# A nanobody against a deazaflavin-dependent nitroreductase

Target, a nitroreductase family deazaflavin-dependent oxidoreductase from Fodinicola feengrottensis: MTSARTTARSRVDPFKGAPLVLVHHVGAKSGKERIAPLAYDIDGDNVIIIASKGGTPENPAWFHNLVANPDTKIELGPDVIEVTAEPLTEGEERARLYQQMADKMPNFHEYQKNTDRLIPVVVLHRK

Starting nanobody: QVQLVESGGGLVQAGGSLRLSCAASGFTDGILAAWWYRQAPGKEREWVAAILLEQILTWYADSVKGRFTISRDNAKNTVYLQMNSLKPEDTAVYYCNVLLQVGPVGPEDYWGQGTQVTVSA

Structure prediction before any mutation:
Amino acid sequence: MTSARTTARSRVDPFKGAPLVLVHHVGAKSGKERIAPLAYDIDGDNVIIIASKGGTPENPAWFHNLVANPDTKIELGPDVIEVTAEPLTEGEERARLYQQMADKMPNFHEYQKNTDRLIPVVVLHRK
Amino acid sequence: QVQLVESGGGLVQAGGSLRLSCAASGFTDGILAAWWYRQAPGKEREWVAAILLEQILTWYADSVKGRFTISRDNAKNTVYLQMNSLKPEDTAVYYCNVLLQVGPVGPEDYWGQGTQVTVSA
Repeated sequence: MTSARTTARSRVDPFKGAPLVLVHHVGAKSGKERIAPLAYDIDGDNVIIIASKGGTPENPAWFHNLVANPDTKIELGPDVIEVTAEPLTEGEERARLYQQMADKMPNFHEYQKNTDRLIPVVVLHRK
Repeated sequence: QVQLVESGGGLVQAGGSLRLSCAASGFTDGILAAWWYRQAPGKEREWVAAILLEQILTWYADSVKGRFTISRDNAKNTVYLQMNSLKPEDTAVYYCNVLLQVGPVGPEDYWGQGTQVTVSA
């Protein structure tokens, strides 16, 4: 019997090395641990994720959960990495990282156009 | 138990269209990501399209860009592959692969049984 999680990690790569990370987050109200599979980028040693939710008017639940409980872990390929989440909701660094990721995945340009909220960037700092 | 059923395959002439469906049942939380793969006789399975639902990102193999569209019904646990401008080279068994949140443990991936698409010249 093949483990579903092991199989998922080996098959979440749409480009055989594409940037999918499994982000653990704890429900701010429920206390329950969840996992969100997200596209990511790299900036130095940091992992970058974007709270776009396709340009809808509200930030995703995982974003709020990471704000409430920023110390968590991520799965990047076979690795489990302890991280601290730093939300960037405004400012030049948010803009720089958002642009960097949108240049690689142009859907993010359109998503920012589709909403009045400034879409947050979350920097995941390795511990 | 989680089940995936692909449907929508069949025989079509070159230039035609088909819409594949991948319906998931037996779970409570929802589809997190989905992929379509295809496998022609005597060839290795190849990736065709992907959708990541939280950020709503889509990706396509170069051979299908502009012709195929992956999508999802927000109200249903169903993923679609709209295939337009079909070519004989698109003939294959098409498989869906989905990442599901089944319970508190975390996401698991599942494969459908496949649906045949045959494109005649």

The site spanned the target's strand residues Leu20, Ile35 and Pro37 to Ala39, and the helical residues Trp62, Asn107, Phe108 and Tyr111. The nanobody, numbered sequentially along its chain, approached mainly through CDR2, while CDR3 reached the target's Ile35 and Arg11. Every structure and binding effect here was computed, and none was measured. Each round mutated the best design so far, called the reference.

## CDR2 and the helical edge

Round 1 introduced Ala50Pro and Leu57Phe in CDR2, and predicted binding was essentially unchanged. The proline met the target's Phe15, and the phenylalanine added Ala39 and Met105 to the leucine's partners, Asn107 and Phe108. The binder's Leu52 lost Pro37, however, so gains and losses may have cancelled. The starting design remained the reference.

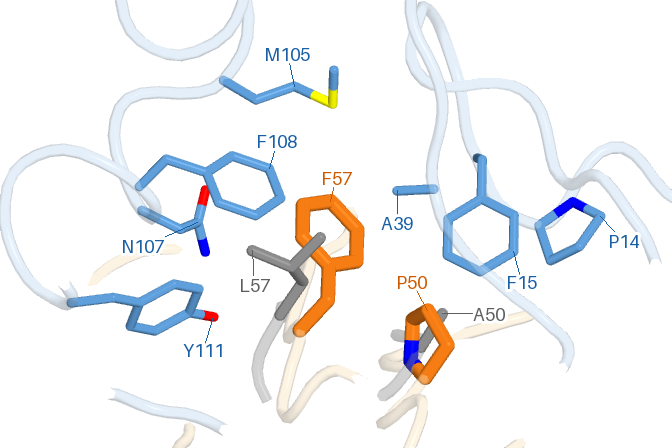
Leu57Phe and Ala50Pro near target Phe15, Met105 and Phe108, with old side chains gray, new ones orange and target residues blue. The close-ups each come from a single predicted structure, whose polar contacts are dashed; the text follows the consensus of the predictions, so the two can differ.

Round 2 combined Ile56Arg in CDR2 with Gln101Leu and Glu108Arg in CDR3. Predicted binding improved, and all three were kept. Like the isoleucine, Arg56 lay against the target's Gly54 and bonded to Tyr111 through its main chain. It gave up packing on Tyr111 but added a hydrogen bond to the Gly54 backbone, a natural partner for a long donor side chain. That bond was a plausible contributor, since neither new CDR3 residue held a lasting contact.

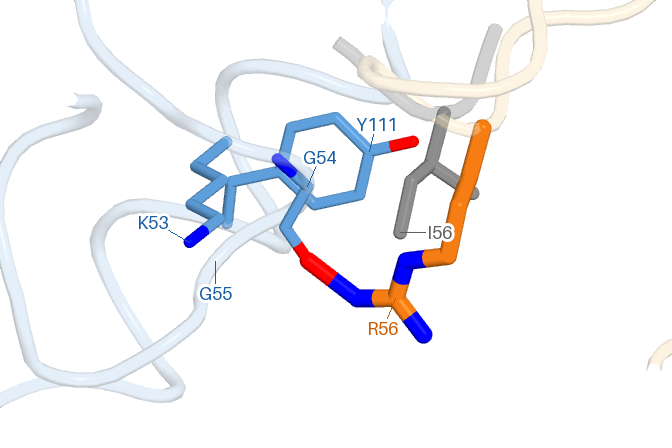
Ile56Arg beside target Gly54 and Tyr111.

## CDR3 and the strand surface

In round 3, Ala34Asp in CDR1 and Leu100Ala in CDR3 made the nanobody more likely to bind, by the model, and this became the reference. Neither position engaged the target before or after. The effect was presumably indirect: the binder's Leu99 moved from Pro37 to Leu22, and Pro107 joined it there, while Asp109 lost its salt bridge to the target's Arg11.

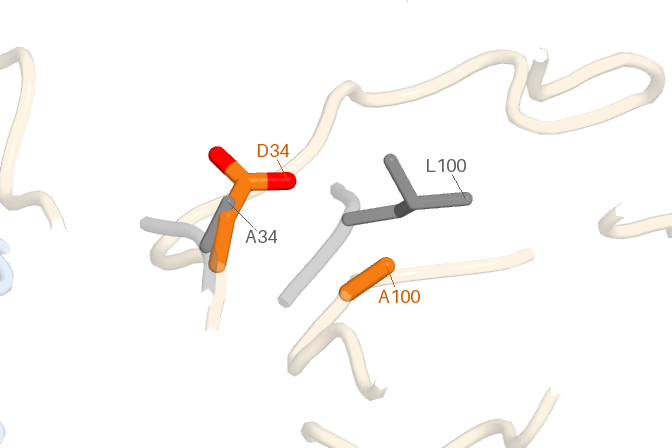
Ala34Asp and Leu100Ala, with no target residue near enough to draw.

Round 4 tried Leu52Ser, Arg56Ile and Pro107Leu, which reduced predicted binding and were discarded. Leu52 had covered the target's Leu20, Pro37, Leu38 and Ala39, and the small, polar serine held none of this hydrophobic patch. Ile56 lacked the backbone bond to the target's Asn107 that Arg56 made in the reference, and Leu107 kept Leu22 but lost Ile35. The nanobody also shifted, and its Leu99 left Leu22.

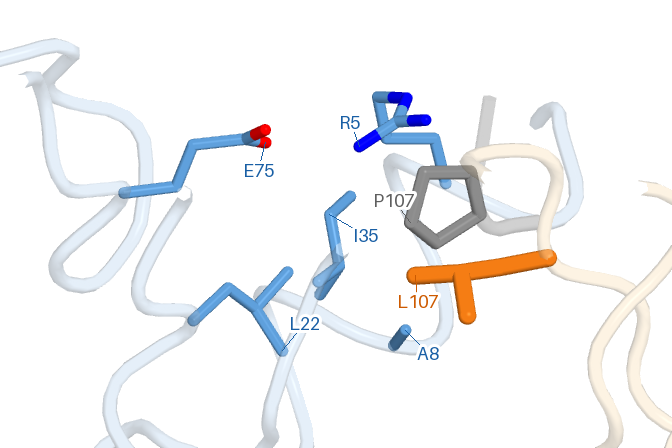
Pro107Leu with target Leu22, Ile35 and Glu75.

Leu101Gln and Gly106Thr followed in round 5 and were expected to hurt, so the reference stood. Leu101 had by then settled against the target's Ile35, a nonpolar contact that glutamine did not keep. Thr106 reached Ile35 where glycine had touched nothing, but the pose moved and the binder's Leu99 and Pro107 both came off Leu22, perhaps the greater cost.

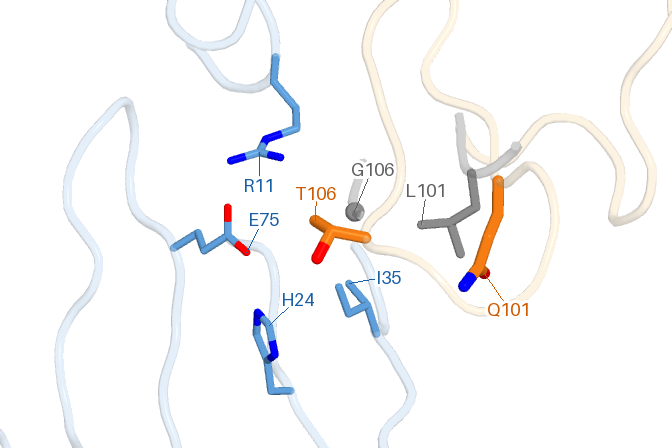
Gly106Thr and Leu101Gln near target His24 and Ile35.

With Leu52Tyr and Leu101Trp in round 6, the model found binding less likely, and neither was retained. The tyrosine hydrogen-bonded to the backbone of the target's Ala18 and Pro19 and kept most of the leucine's patch, but lost Pro37. The tryptophan only grazed Ile35. The nanobody moved and CDR3 again released Leu22, suggesting that the larger rings did not fit the existing arrangement.

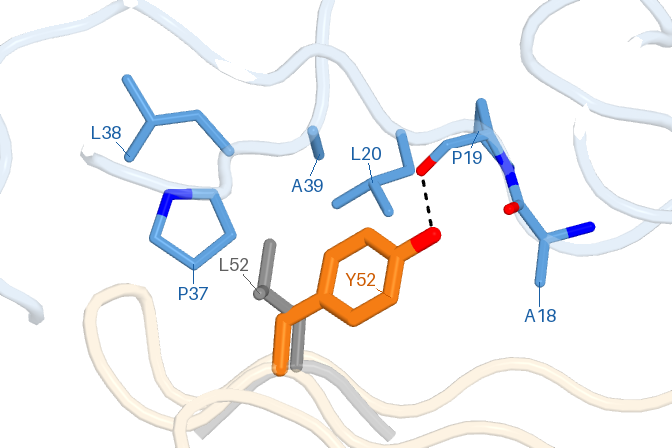
Leu52Tyr among target Ala18, Pro19, Leu20 and Pro37.

## The tip of CDR2

Round 7 brought Glu54Leu, Gln55His and Asp109Gln, and predicted binding fell sharply, leaving the reference in place. Leu54 rested on the target's Pro37 and Leu38, which the glutamate had only brushed, and position 109 stayed peripheral. The amide of Gln55 had hydrogen-bonded to the backbone of both Ala39 and Ile50 in the target. Histidine added packing on Ala39 and Phe108 but lost the Ile50 bond, possibly because a rigid ring could not reach both partners.

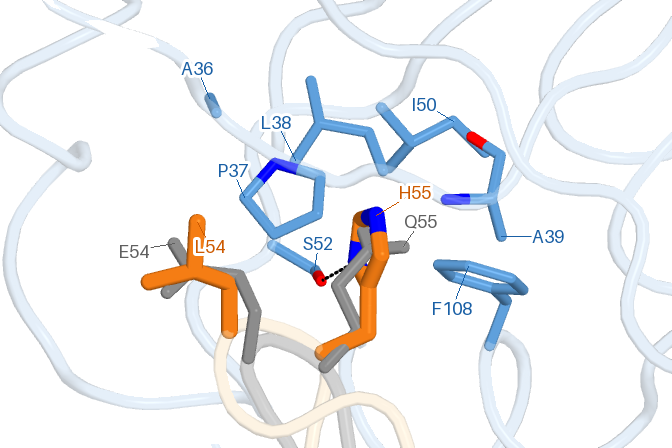
Gln55His and Glu54Leu with target Pro37, Leu38, Ala39 and Ile50.

Round 8 paired Glu54Gln with Leu57Ile, which lowered predicted binding, and both were dropped. Gln54 was as loosely engaged as the glutamate, and Ile57 met the target's Asn107 and Phe108 just as leucine had. The contacts did not explain the loss.

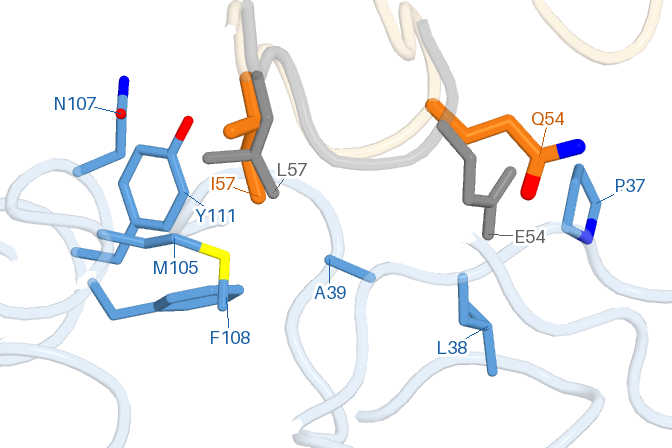
Leu57Ile and Glu54Gln with target Pro37, Asn107 and Phe108.

In round 9, Glu54Asp and Leu101Phe left the design much less likely to bind, by the model, and were rejected. Locally both looked reasonable: the aspartate lay against the target's Leu38 and hydrogen-bonded to Trp62, and the phenylalanine added Arg34 to the Ile35 contact. But the pose changed and the binder's Pro107 lost Leu22, so these gains may have come at the expense of the overall fit.

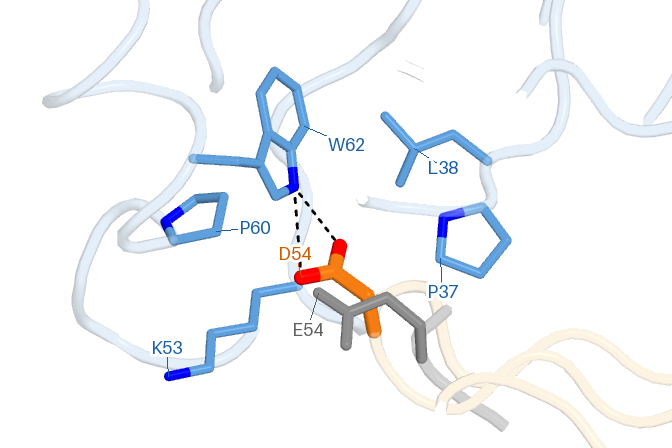
Glu54Asp beside target Leu38 and Trp62.

Gln55Val and Arg108Tyr, in round 10, were expected to hurt badly and went no further. Tyr108 gained packing on the target's Thr6, Ala8 and Arg9, where arginine had hardly reached. Valine, short and without a polar group, lost Leu38 and both bonds to Ala39 and Ile50, keeping only the main-chain bond to Tyr111. That was the likelier cause.

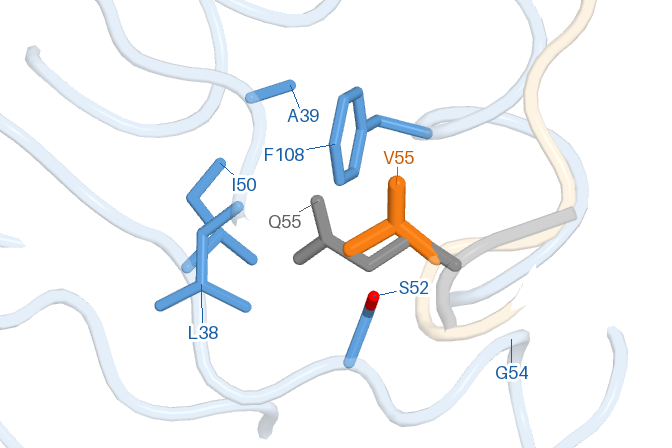
Gln55Val with target Leu38, Ala39 and Ile50.

Round 11 tested Leu52Ile and Gln55Glu. Predicted binding was reduced, and the reference stayed. Ile52 kept the target's Leu20 and Pro37 but lost Leu38 and Ala39. Glu55 still touched Leu38 yet made neither bond to Ala39 or Ile50. Glutamate has nearly the shape of glutamine but cannot donate a hydrogen bond, which suggested that the site needed a donor for its backbone carbonyls.

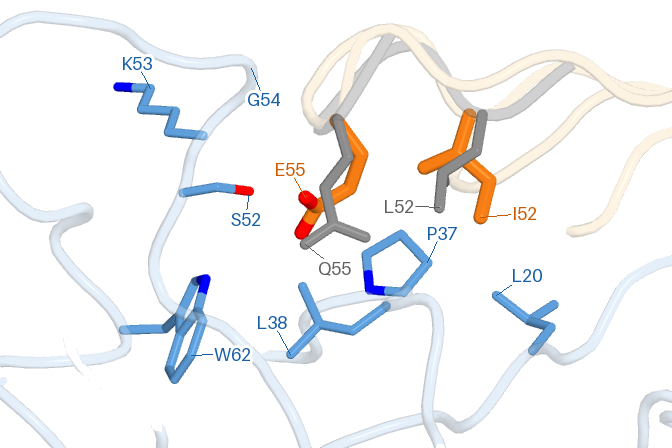
Gln55Glu and Leu52Ile with target Leu20, Pro37 and Leu38.

Round 12 made Glu54Thr and Arg108Ala, a pair that was expected to help and gave a new reference. Threonine replaced the glutamate's glancing contacts with packing on the target's Pro37 and a hydrogen bond to its backbone, a job suited to a side chain carrying both a methyl and a hydroxyl. Ala108 remained marginal, so the threonine was the more probable source of the gain.

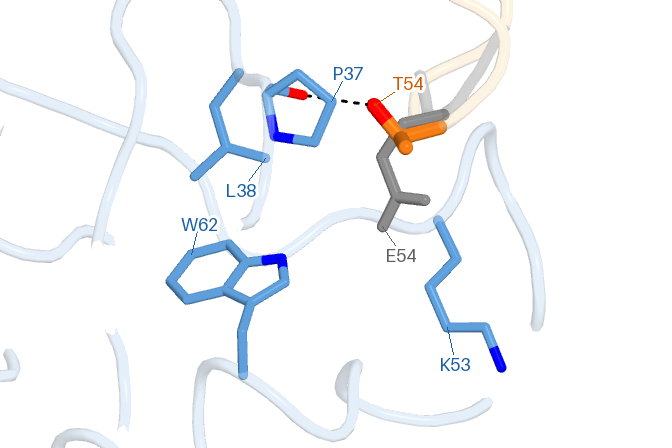
Glu54Thr with target Pro37, Leu38 and Trp62.

## The central patch and its rim

After Leu52Val and Leu57Ile in round 13, predicted binding was greatly reduced, and both were set aside. Val52 held only the target's Leu20 and Pro37, apparently lacking leucine's reach to Leu38 and Ala39. Ile57 added Tyr111 to its contacts, but the neighbouring Arg56 lost its backbone bond to the target's Asn107.

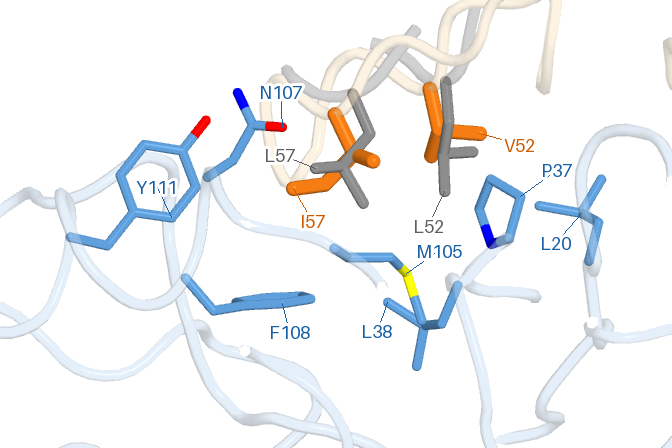
Leu57Ile and Leu52Val with target Leu20, Pro37, Asn107 and Tyr111.

Round 14 combined Thr54Ala, Trp59Arg and Leu99Tyr, and the model judged binding far less likely. The broad indole of Trp59 had covered the target's Ala18, Pro19, Ala39 and Met105, of which arginine kept only Ala18. Ala54 gave up Pro37 for a main-chain bond to Trp62, and Tyr99 left Leu22 for Pro37. With three contacts disturbed and the nanobody displaced, no single mutation could be blamed, and none was kept.

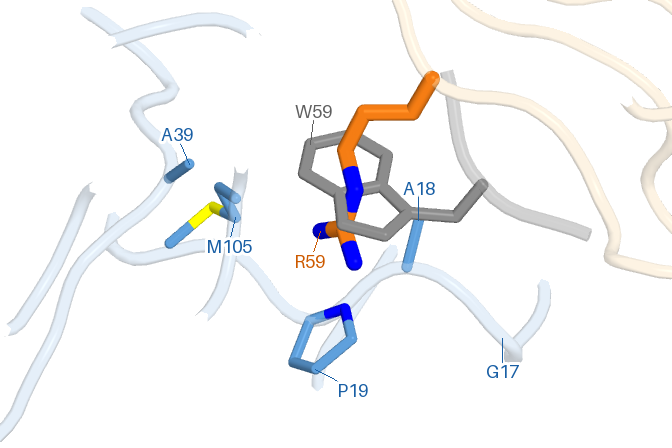
Trp59Arg with target Ala18, Pro19, Ala39 and Met105.

Round 15 introduced Thr54Tyr, Gly106Thr and Ala108Arg. Predicted binding improved, and the three were carried forward. Tyr54 gave up Pro37 but laid its ring against the target's Leu38, Lys53 and Trp62, hydrogen-bonded to Trp62 and paired main chains with the target's Gly54. Thr106 made no lasting contact and Arg108 hardly any, although the binder's Val105 now rested on Glu33, Arg34 and Ile35. The gain could have come from the tyrosine, from CDR3 or from both.

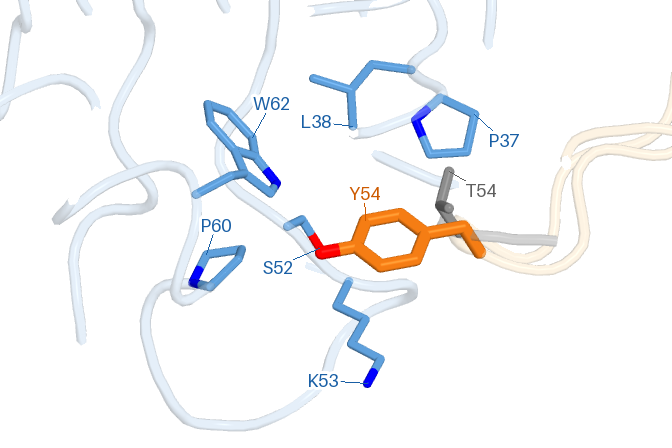
Thr54Tyr among target Leu38, Lys53 and Trp62.

Arg108Lys and Tyr110Asp in round 16 made no appreciable difference to predicted binding, so the reference was retained. Lysine skimmed the target's Arg5 as arginine had, and aspartate lost only the tyrosine's faint contact with Ser3 and Ala4. This end of CDR3 seemed to contribute little.

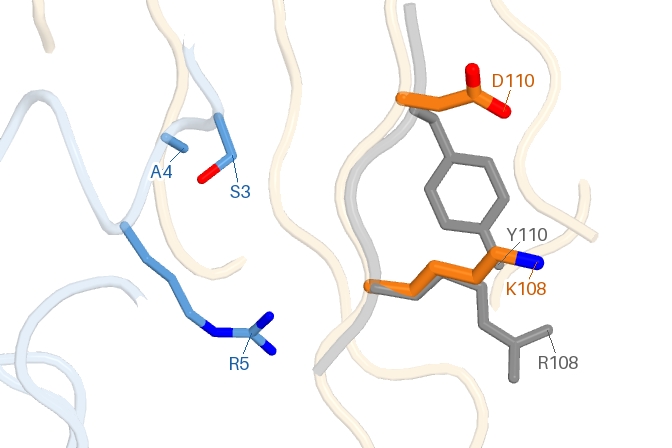
Arg108Lys and Tyr110Asp near target Ser3, Ala4 and Arg5.

In round 17, Leu52Ile and Leu101Phe strongly reduced predicted binding and were not adopted. This time isoleucine kept the target's Leu20 and Ala39 but lost Pro37 and Leu38, again covering half the patch. Phe101 lost the leucine's slight touch on Ile35. Elsewhere the binder's Leu32 and Leu99 came off Leu22, and Arg56 lost Asn107, suggesting a wider loosening.

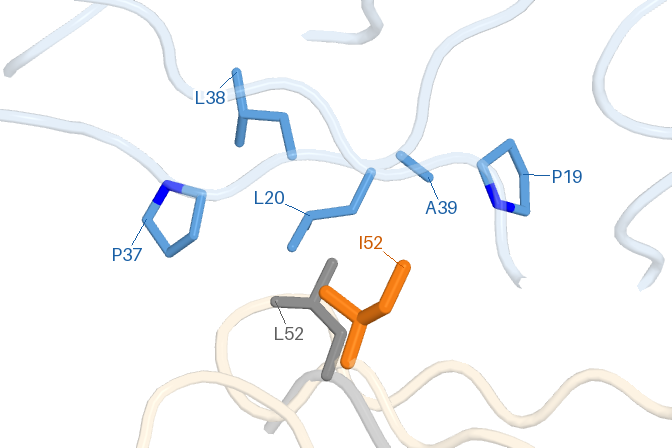
Leu52Ile with target Leu20, Pro37, Leu38 and Ala39.

## The interface as a whole

The best design overall came from round 15. It carried Ala34Asp, Glu54Tyr, Ile56Arg, Leu100Ala, Gln101Leu, Gly106Thr and Glu108Arg relative to the start. By the model it was far more likely to bind than the starting nanobody, and its interface was predicted with confidence.

Its sequence: QVQLVESGGGLVQAGGSLRLSCAASGFTDGILADWWYRQAPGKEREWVAAILLYQRLTWYADSVKGRFTISRDNAKNTVYLQMNSLKPEDTAVYYCNVLALVGPVTPRDYWGQGTQVTVSA

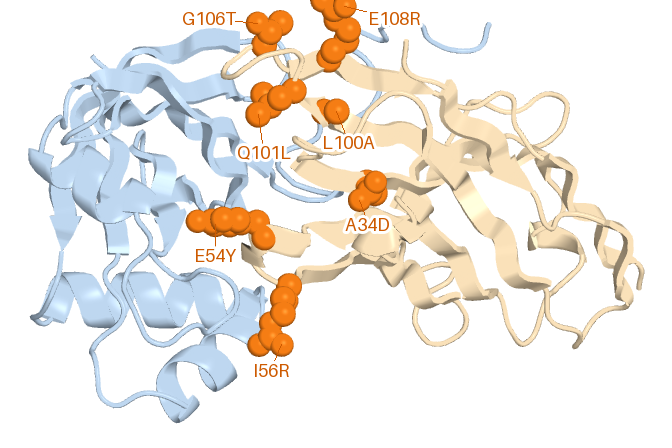
The final complex, with the target pale blue, the binder pale orange and side chains that differ from the start as orange spheres.

No mutation was tested alone, so the preferences of this site were inferred from recurring patterns. The predictions favored an interface carried by CDR2. Leucine at binder position 52 was the only residue tried that spanned the target's Leu20, Pro37, Leu38 and Ala39. Glutamine at 55 was the only one that bonded to the backbones of both Ala39 and Ile50. Position 54 did best with tyrosine, which combined broad packing with a hydrogen bond to Trp62, although the same bond from aspartate had not been enough. The favored design also had arginine at 56 bonding to the target's Gly54, leucine at 57 against Asn107 and Phe108, and tryptophan at 59 over Pro19 and Met105.

In CDR3, the predictions favored nonpolar side chains, Leu99, Val105 and Pro107, on the surface around the target's Leu22 and Ile35, with Asp109 once again paired with Arg11. They disfavored designs with smaller, β-branched or aromatic residues at 52, replacements for Gln55, isoleucine at 57 or large rings at 101. Above all, they argued against gaining a local contact at the price of shifting the nanobody or lifting CDR3 off Leu22.